The target is an acylphosphatase from Gammaproteobacteria, a small enzyme of the family that hydrolyses acyl phosphates; the chain shown may be one domain of a longer protein. The binder is a nanobody. Numbers simply count along each chain as shown and follow no antibody numbering scheme.

Target sequence: MNEQGPICYTGTVSGKVQGVFFRAEARENARRLGLTGWARNLRDGRVEFMVCGDRDPVETFVSWLHQGTPLSKVDEVRLTSAPYKQFSGFEILKDHD

Starting binder sequence: QVQLVESGGGLVQAGGSLRLSCAASGRTDSILYIGWFRQAPGKEREIVGAINTLFDKTYYADSVRGRVTISRDYAQNTVYLQMNSLKPEDTAVYYCAAAGVFISGGGTSESYYDYWGQGTQVTVSS

Predicted structure:
């Protein structure tokens, strides 16, 4: 509830979100907004992510997650705060086993 | 690991106003929702309103819409419930509650909240 420096959120996106360029678009949006972190596919069909940066750009990124890509169908975005961590950029990680 | 303490309750005449406070301590940086709930004698606990800290978006139950406002004091980790034009049916124990999970469309169900204050009594006399 405090206005503090850079923040991190981790979470998942459910729906038709794999095989529809979702992670690639997430990376592009994060780069455009100056955000760092990662995204990866989970075995259950969700996309998992971590996003870090200034509050307003992070809010814009989370808003985009609800929209997704033209080929996707986003059913739910779920996230929690995470301890801040420095990343050099926004990466697409290998699929989670 | 999050503690919530309500204050500001009391006796007020119908038509009056009252400001409730919810002071948060502990791991307050993990809070993504603060909700206000109330329970009148013999009734189920019901939502009054909520605020998510990610978008600062507020929700108000229809029964209080237009009469209450939720606001935040970031420096003191405190959320306020300003209640105006109070009615006898607003008499209840008021609770604040907190959740550390954001779900799109969430925040209105009491089962969503993990941390609860002890409550503060509001009594509105006619």
């Amino acid at each position: 509830m405090n206005e503090q420096g850079p923040i991190c959120y981790t979470g998942t996106v459910s729906g038709k979100v794999q095989g529809v360029f979702f992670r690639a678009e997430a990376r592009e949006n994060a780069r455009r907004l100056g955000l760092t972190g990662w995204a990866r596919n989970l075995r259950d069909g969700r996309v998992e992510f971590m996003v870090c940066g200034d509050r307003d750009p992070v809010e814009t990124f989370v808003s985009w997650l609800h929209q997704g890509t033209p080929l996707s169908k986003v059913d739910e975005v779920r996230l929690t705060s995470a301890p801040y961590k420095q990343f050099s950029g926004f990466e697409i990680l290998k699929d989670h086993d | 690991q999050v503690q919530l303490v309500e204050s500001g309750g009391g006796l007020v005449q119908a038509g009056g106003s009252l400001r409730l406070s919810c002071a948060a301590s502990g791991r307050t940086d993990s809070i993504l929702y603060i909700g206000w709930f109330r329970q009148a004698p013999g009734k189920e606990r019901e939502i009054v309103g909520a605020i998510n800290t990610l978008f600062d978006k507020t929700y108000y139950a229809d029964s209080v819409r237009g009469r209450v406002t939720i606001s935040r004091d970031y420096a003191q980790n405190t959320v306020y419930l300003q209640m105006n034009s109070l009615k006898p049916e607003d008499t209840a124990v008021y609770y604040c509650a907190a959740a550390g999970v954001f779900i799109s469309g969430g925040g209105t169900s009491e089962s969503y909240y993990d941390y609860w204050g002890q409550g503060t009594q509001v009594t509105v006399s006619s």

The site on the target combines one helix face, with R55, E59, V62, S63 and H66, and neighbouring strands, with Y9 and the stretch D75 to S81. It therefore offers greasy patches (V62, V77, L79), aromatic Y9, and charged or polar groups (E59, H66, D75, E76). In the starting binder, CDR1 places L32 against the target's Y9, L79 and T80. CDR2 places L54 against Y9 and E59, and F55 against E59 and V62. CDR3 runs along the target strand, its backbone hydrogen-bonded to L79 and V77.

Nobody has measured binding here: the structures and the effects of every mutation come from a structure prediction model. Each trial is compared with the incumbent, the best design so far.

Q: The binder's F55, in CDR2, rests against the target's E59 and V62. What does F55->Y do, adding a hydroxyl to the ring?

A: It ranks worse, so the incumbent stays. The model gives no reliable placement for Y55, so its contacts can't be read. One plausible reason is that the added polar group suits the greasy surface of the target's V62 poorly.

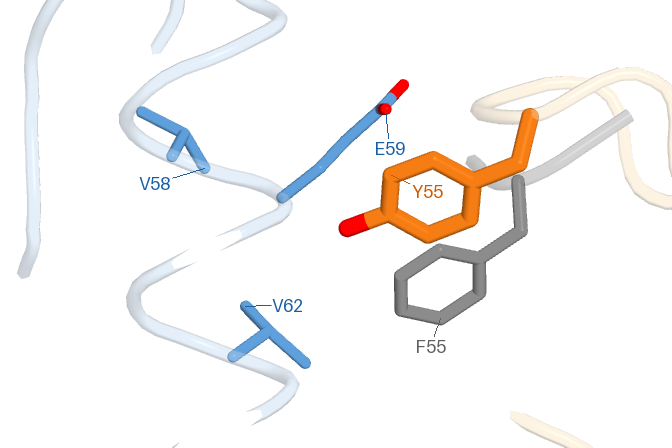
Binder mutation F55->Y laid onto the earlier design's pose, with the old side chain gray, the new one orange and the target's V58, E59 and V62 blue. In every panel, a dashed line is a polar contact in that particular model; the description keeps to bonds found in a majority of the models.

Q: G100 of the binder's CDR3 has no side chain and only grazes the target's L79 and T80. What follows from G100->L?

A: Predicted affinity rises by a large margin, and L100 joins the incumbent. Yet the new side chain still only skims the target's L79, T80 and S81, and the one other new feature, the binder's R72 sitting near the like-charged R55 of the target, shouldn't help. The contacts don't explain this gain.

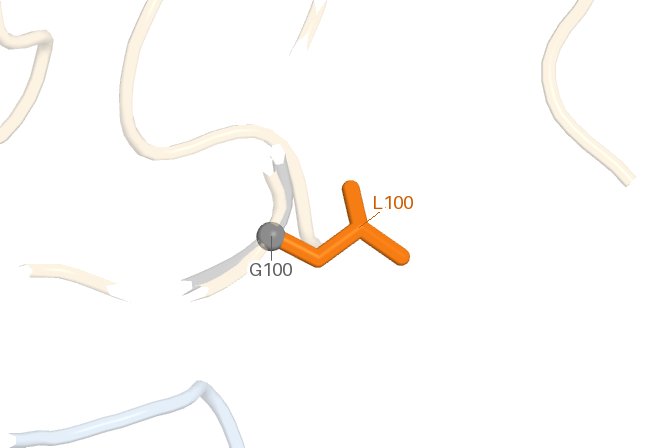
Binder mutation G100->L, with no target residue close enough to be drawn.

Q: The binder's F102, in CDR3, lies against the target's H66 and L79, and its backbone hydrogen-bonds to that of L79. How does F102->Y fare?

A: This mutation is predicted to improve binding greatly, and Y102 is carried forward. The ring keeps its old contacts and adds the target's V77, while a new hydrogen bond forms to H66. The likely reason is that the hydroxyl finds a polar partner without costing the ring its packing. Nearby, the binder's F55 now also reaches H66, though S104 no longer rests against it.

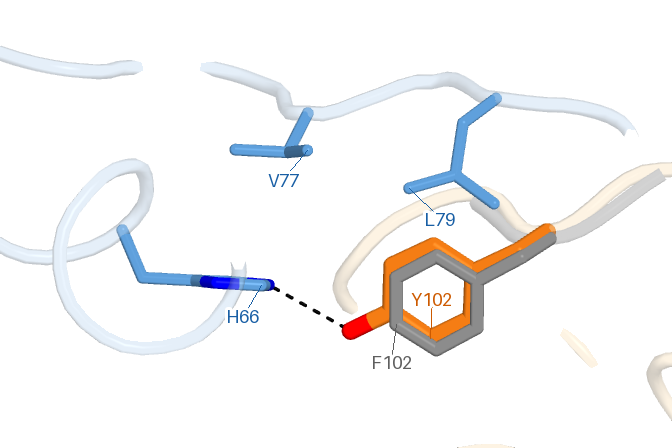
Binder mutation F102->Y beside the target's H66, V77 and L79.

Q: F55 now touches the target's E59, V62, S63 and H66, while Y102 holds H66, V77 and L79. What happens with F55->W + Y102->F?

A: The pair ranks far worse and is dropped. W55 keeps the target's E59 and V62 but loses S63 and H66; F102 loses the hydrogen bond to H66 and the contact with V77. Losing the hydroxyl's polar partner probably contributes, in keeping with the previous trial, but the share owed to W55 can't be separated.

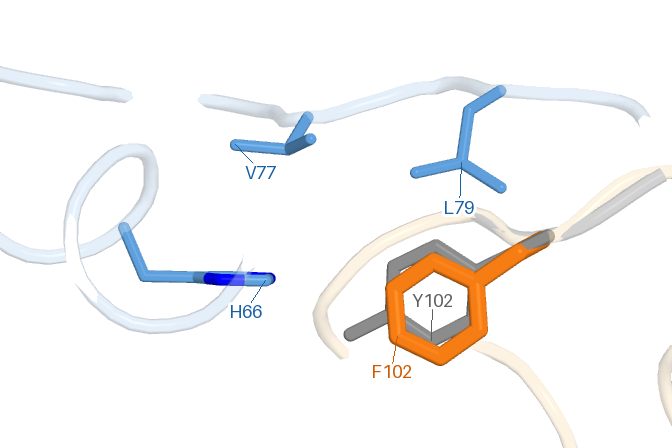
Binder mutation Y102->F, from the pair with F55->W, beside the target's H66, V77 and L79.

Q: In the incumbent, L32 of CDR1 covers the target's Y9, L79 and T80, and L54 of CDR2 touches Y9 and V62. What does L32->A + L54->M do?

A: Predicted affinity falls sharply, and the incumbent stands. A32 has no lasting contact with the target, whereas M54 still meets Y9 but trades V62 for L79. Alanine is probably too short to cover the patch L32 filled, though the two mutations were only tried together.

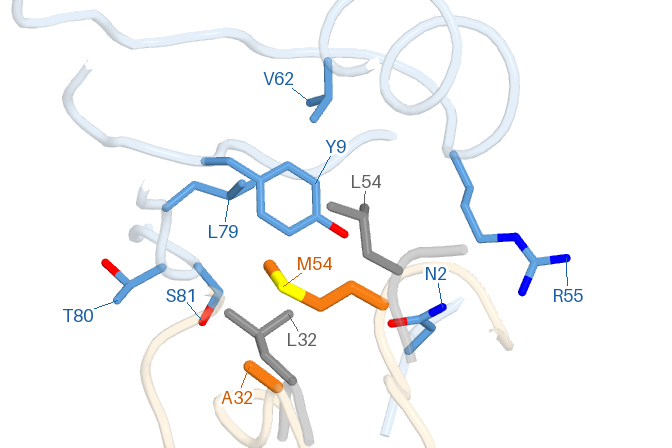
Binder mutations L32->A and L54->M, with the target's N2, Y9, R55, V62, L79, T80 and S81.

Q: What if the binder's L32, against the same target trio of Y9, L79 and T80, becomes acidic through L32->D?

A: On its own, this mutation is predicted to impair binding severely, and it isn't kept. No dependable pose emerges for D32. A negative charge is likely a poor replacement for a greasy side chain that sits against the target's L79 and Y9.

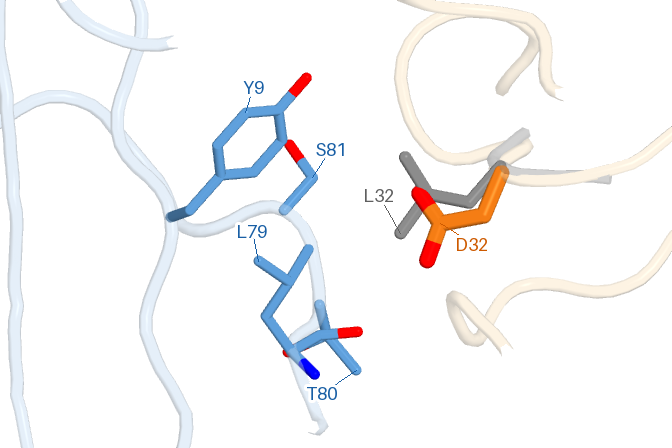
Binder mutation L32->D laid onto the earlier design's pose, with the target's Y9, L79, T80 and S81.

Q: The binder's G105, in CDR3, has no steady contact with the target. Does G105->K change anything?

A: Predicted affinity holds about level, so the incumbent keeps G105. K105 comes only marginally close to the target's D75. The charges are opposite, but so slight a contact probably adds little.

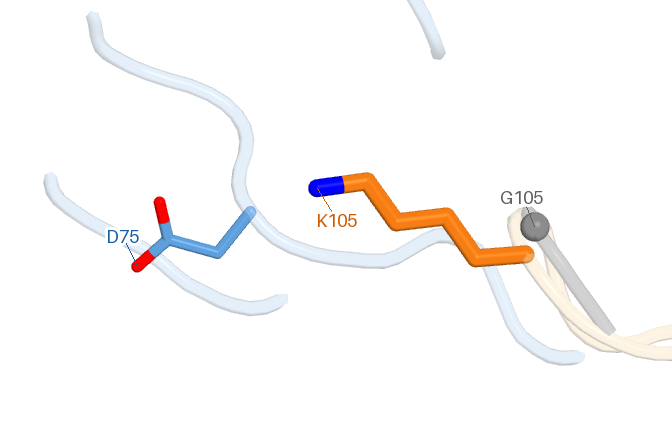
Binder mutation G105->K near the target's D75.

Q: At the edge of CDR1, the binder's D29 rests against the target's N2 and S30 skims S81. What comes of D29->T + S30->D?

A: The pair ranks about the same as the incumbent and isn't adopted. T29 lightly meets the target's Q4 and S81 instead of N2, and D30 still only skims S81. One set of weak polar contacts has replaced another, which may be why little changes.

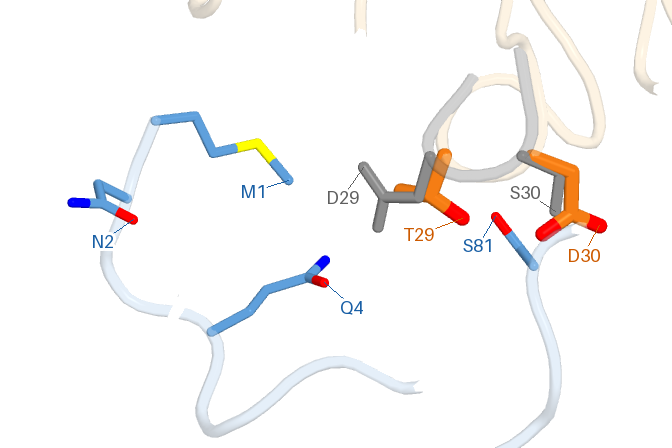
Binder mutations D29->T and S30->D, with the target's M1, N2, Q4 and S81.

Q: The binder's K57, in CDR2, makes no steady contact, and L100 only brushes the target's L79 and T80. How does K57->R + L100->W compare?

A: It ranks worse, and both original residues remain. R57 still has no steady partner, while the backbone of W100 gains a hydrogen bond to the target's T80. That gain doesn't account for the drop, and the contacts offer no other explanation.

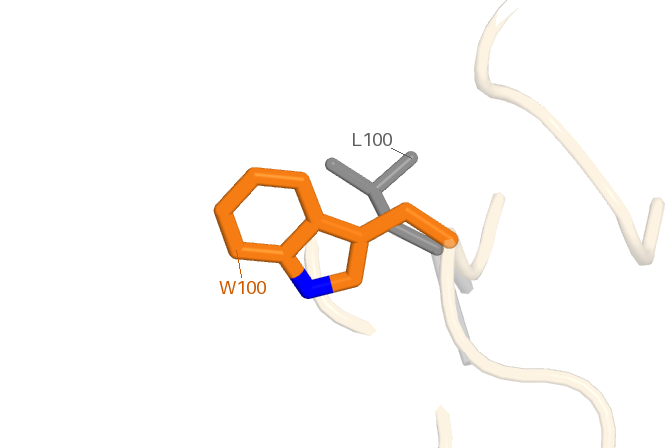
Binder mutation L100->W, from the pair with K57->R, with no target residue close enough to be drawn.

Q: The binder's I103, in CDR3, lies against the target's E76 and R78, while G105 has no steady contact. What does I103->S + G105->K bring?

A: Predicted affinity increases, and both mutations enter the incumbent. S103 hydrogen-bonds to the target's E76, and K105 now rests against the same residue. A small polar group and a positive charge plausibly suit acidic E76 better than isoleucine did. Since lysine alone made no clear difference, the gain depends on serine or on the combination. Elsewhere, the binder's I34 gains the target's M1, and S104 loses its packing against V77.

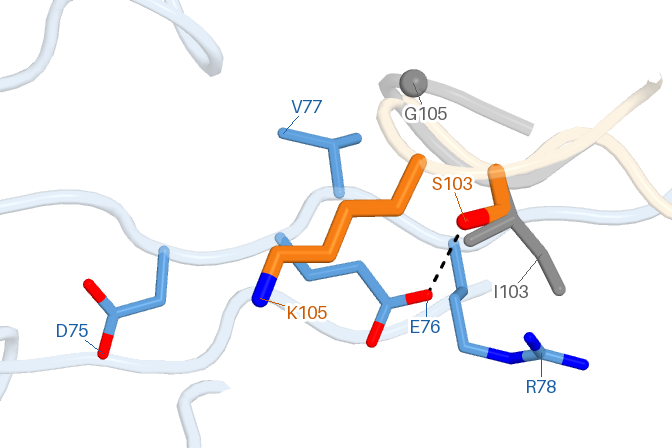
Binder mutations I103->S and G105->K, with the target's D75, E76, V77 and R78.

Q: L54 of the binder touches the target's Y9 and V62, while Y112, in CDR3, has no steady contact. What is the effect of L54->I + Y112->E?

A: The pair is predicted to improve binding, and both mutations are carried forward. I54 keeps the target's Y9 and exchanges V62 for L79; E112 still touches nothing steadily. The backbones of the binder's D29 and T53 gain hydrogen bonds to the target's S81 and R55, and S104 regains V77 as Y102 loses it. These new bonds may help, but neither mutation can claim the credit alone.

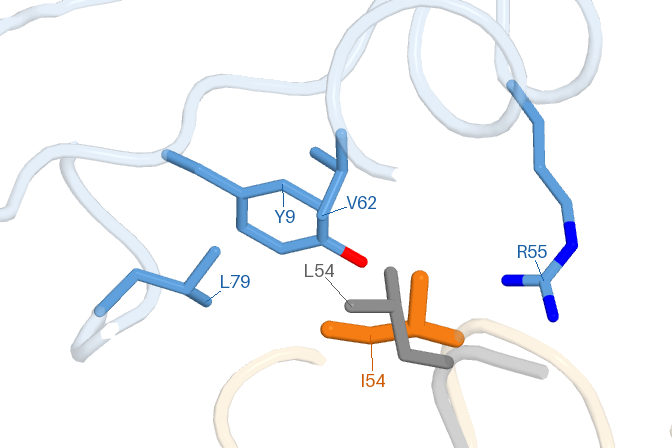
Binder mutation L54->I, from the pair with Y112->E, with the target's Y9, R55, V62 and L79.

Q: The binder's S30 grazes the target's S81. S104 rests against V77, and both its backbone and its side chain hydrogen-bond to V77's backbone. What does S30->G + S104->A do?

A: Predicted affinity decreases by a wide margin, so neither mutation is kept. The model finds no trustworthy pose for either new residue. Alanine lacks the hydroxyl that S104 uses, a likely part of the loss, but the trial doesn't isolate it.

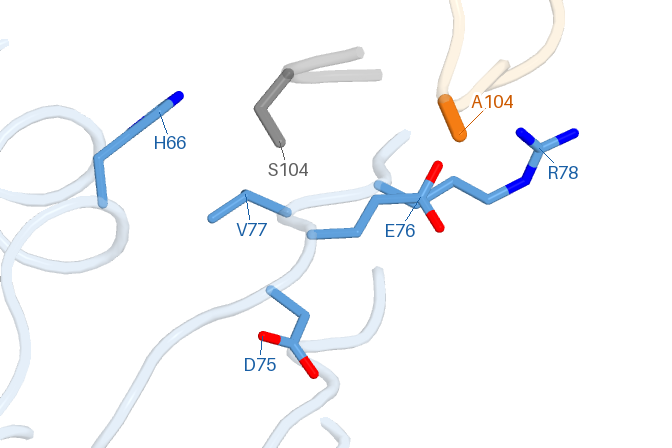
Binder mutation S104->A, from the pair with S30->G, laid onto the earlier design's pose with the target's H66, D75, E76, V77 and R78.

Q: Y102 of the binder hydrogen-bonds to the target's H66 and lies against H66 and L79, while S30 still grazes S81. How does S30->T + Y102->M turn out?

A: The pair ranks far worse, and the incumbent remains. Neither T30 nor M102 is placed with any confidence. Methionine has neither the ring nor the hydroxyl of Y102, which probably matters, although S30->T could contribute too.

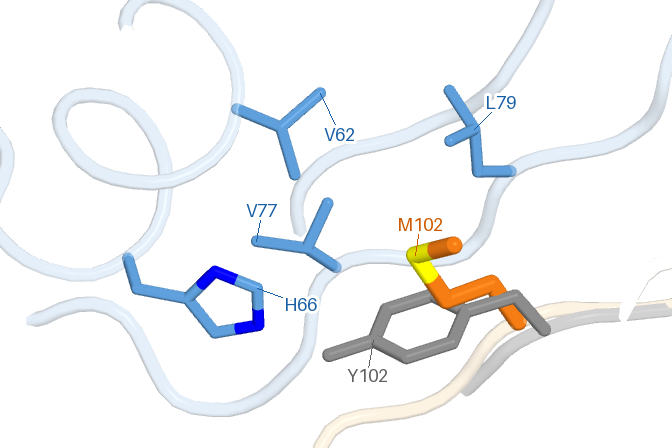
Binder mutation Y102->M, from the pair with S30->T, with the target's V62, H66, V77 and L79.

Q: The binder's F55 fits against the target's E59, V62, S63 and H66, and V101, in CDR3, against T80. What happens with F55->W + V101->Y?

A: This combination is predicted to impair binding strongly, and it is set aside. Neither new side chain gets a reliable position. Both are larger than the ones they replace, so crowding is a reasonable guess, but the blame can't be divided.

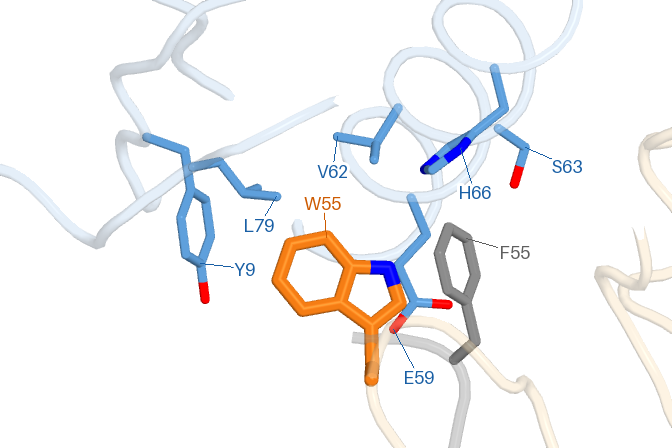
Binder mutation F55->W, from the pair with V101->Y, with the target's Y9, E59, V62, S63, H66 and L79.

Q: What if V101 of the binder, next to the target's T80, is changed alone, by V101->E?

A: Predicted affinity falls steeply, and V101 stays. The pose of E101 is too uncertain to interpret. Exchanging a small greasy side chain for a longer, charged one is the probable problem.

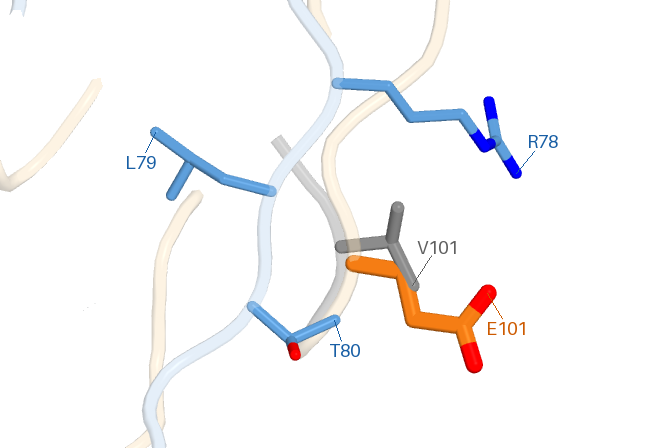
Binder mutation V101->E laid onto the earlier design's pose, with the target's R78, L79 and T80.

Q: And Y102->E, where the binder's tyrosine hydrogen-bonds to the target's H66 and covers L79?

A: It ranks far worse, leaving the incumbent unchanged. E102 has no dependable pose. Glutamate is polar but has no aromatic ring, so it probably can't replace the packing against the target's H66 and L79.

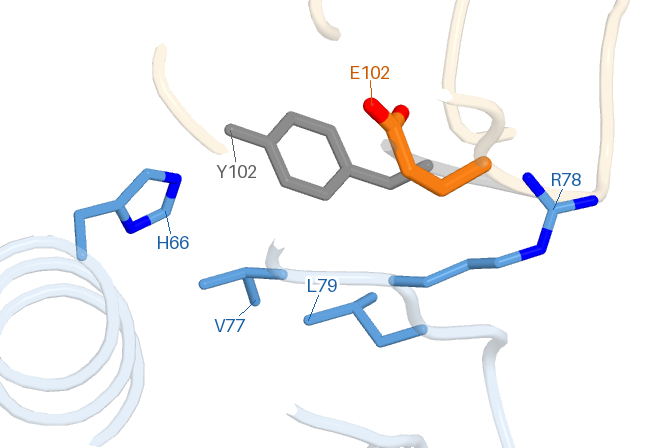
Binder mutation Y102->E laid onto the earlier design's pose, with the target's H66, V77, R78 and L79.

Q: S103 of the binder hydrogen-bonds to the target's acidic E76. What does the positively charged S103->R do there?

A: Binding is predicted to suffer badly, and S103 is retained. R103 can't be placed reliably. Opposite charge alone evidently isn't enough in the model; the much larger side chain may not fit where serine does.

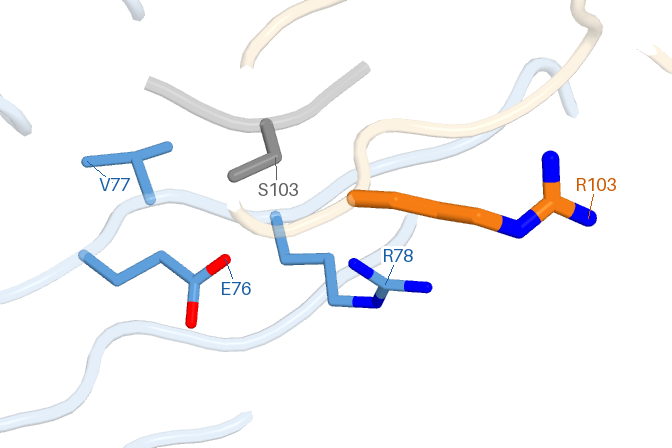
Binder mutation S103->R laid onto the earlier design's pose, with the target's E76, V77 and R78.

The best design overall is the one that took in L54->I + Y112->E. It also carries G100->L, F102->Y, I103->S and G105->K, and it ranks far better than the starting binder, with a confidently predicted interface.

Final binder sequence: QVQLVESGGGLVQAGGSLRLSCAASGRTDSILYIGWFRQAPGKEREIVGAINTIFDKTYYADSVRGRVTISRDYAQNTVYLQMNSLKPEDTAVYYCAAALVYSSKGGTSESEYDYWGQGTQVTVSS

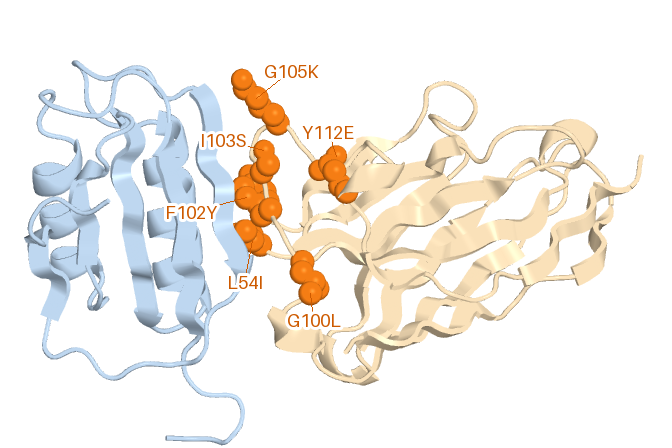
The whole final complex, target pale blue and binder pale orange, with the side chains that differ from the start as orange spheres.

What does this target want from a binder? The predictions favor a greasy, well-filled center. At binder position 32, leucine covers the target's Y9, L79 and T80; aspartate fails there alone, and alanine fails in a pair. Position 54 accepts leucine or isoleucine. Position 55 favors phenylalanine against the target's E59, V62, S63 and H66: tyrosine ranks worse, and tryptophan appears only in losing pairs. Position 101 favors valine beside T80, with glutamate clearly disfavored.

Position 102 wants an aromatic ring that also carries a hydroxyl, to pack against the target's H66 and L79 and hydrogen-bond to H66. Along the strand, small polar side chains do well: serine at 103 for E76, where arginine fails, and probably serine at 104 for V77's backbone. Lysine at 105 is neutral alone but part of a winning pair. Leucine at 100 is strongly favored over glycine, for reasons the contacts don't show.

The main things to avoid are acidic side chains at positions 32, 101 and 102, and bulk at 103. The binder's R72, near the target's like-charged R55, remains a possible weak spot that no trial examines.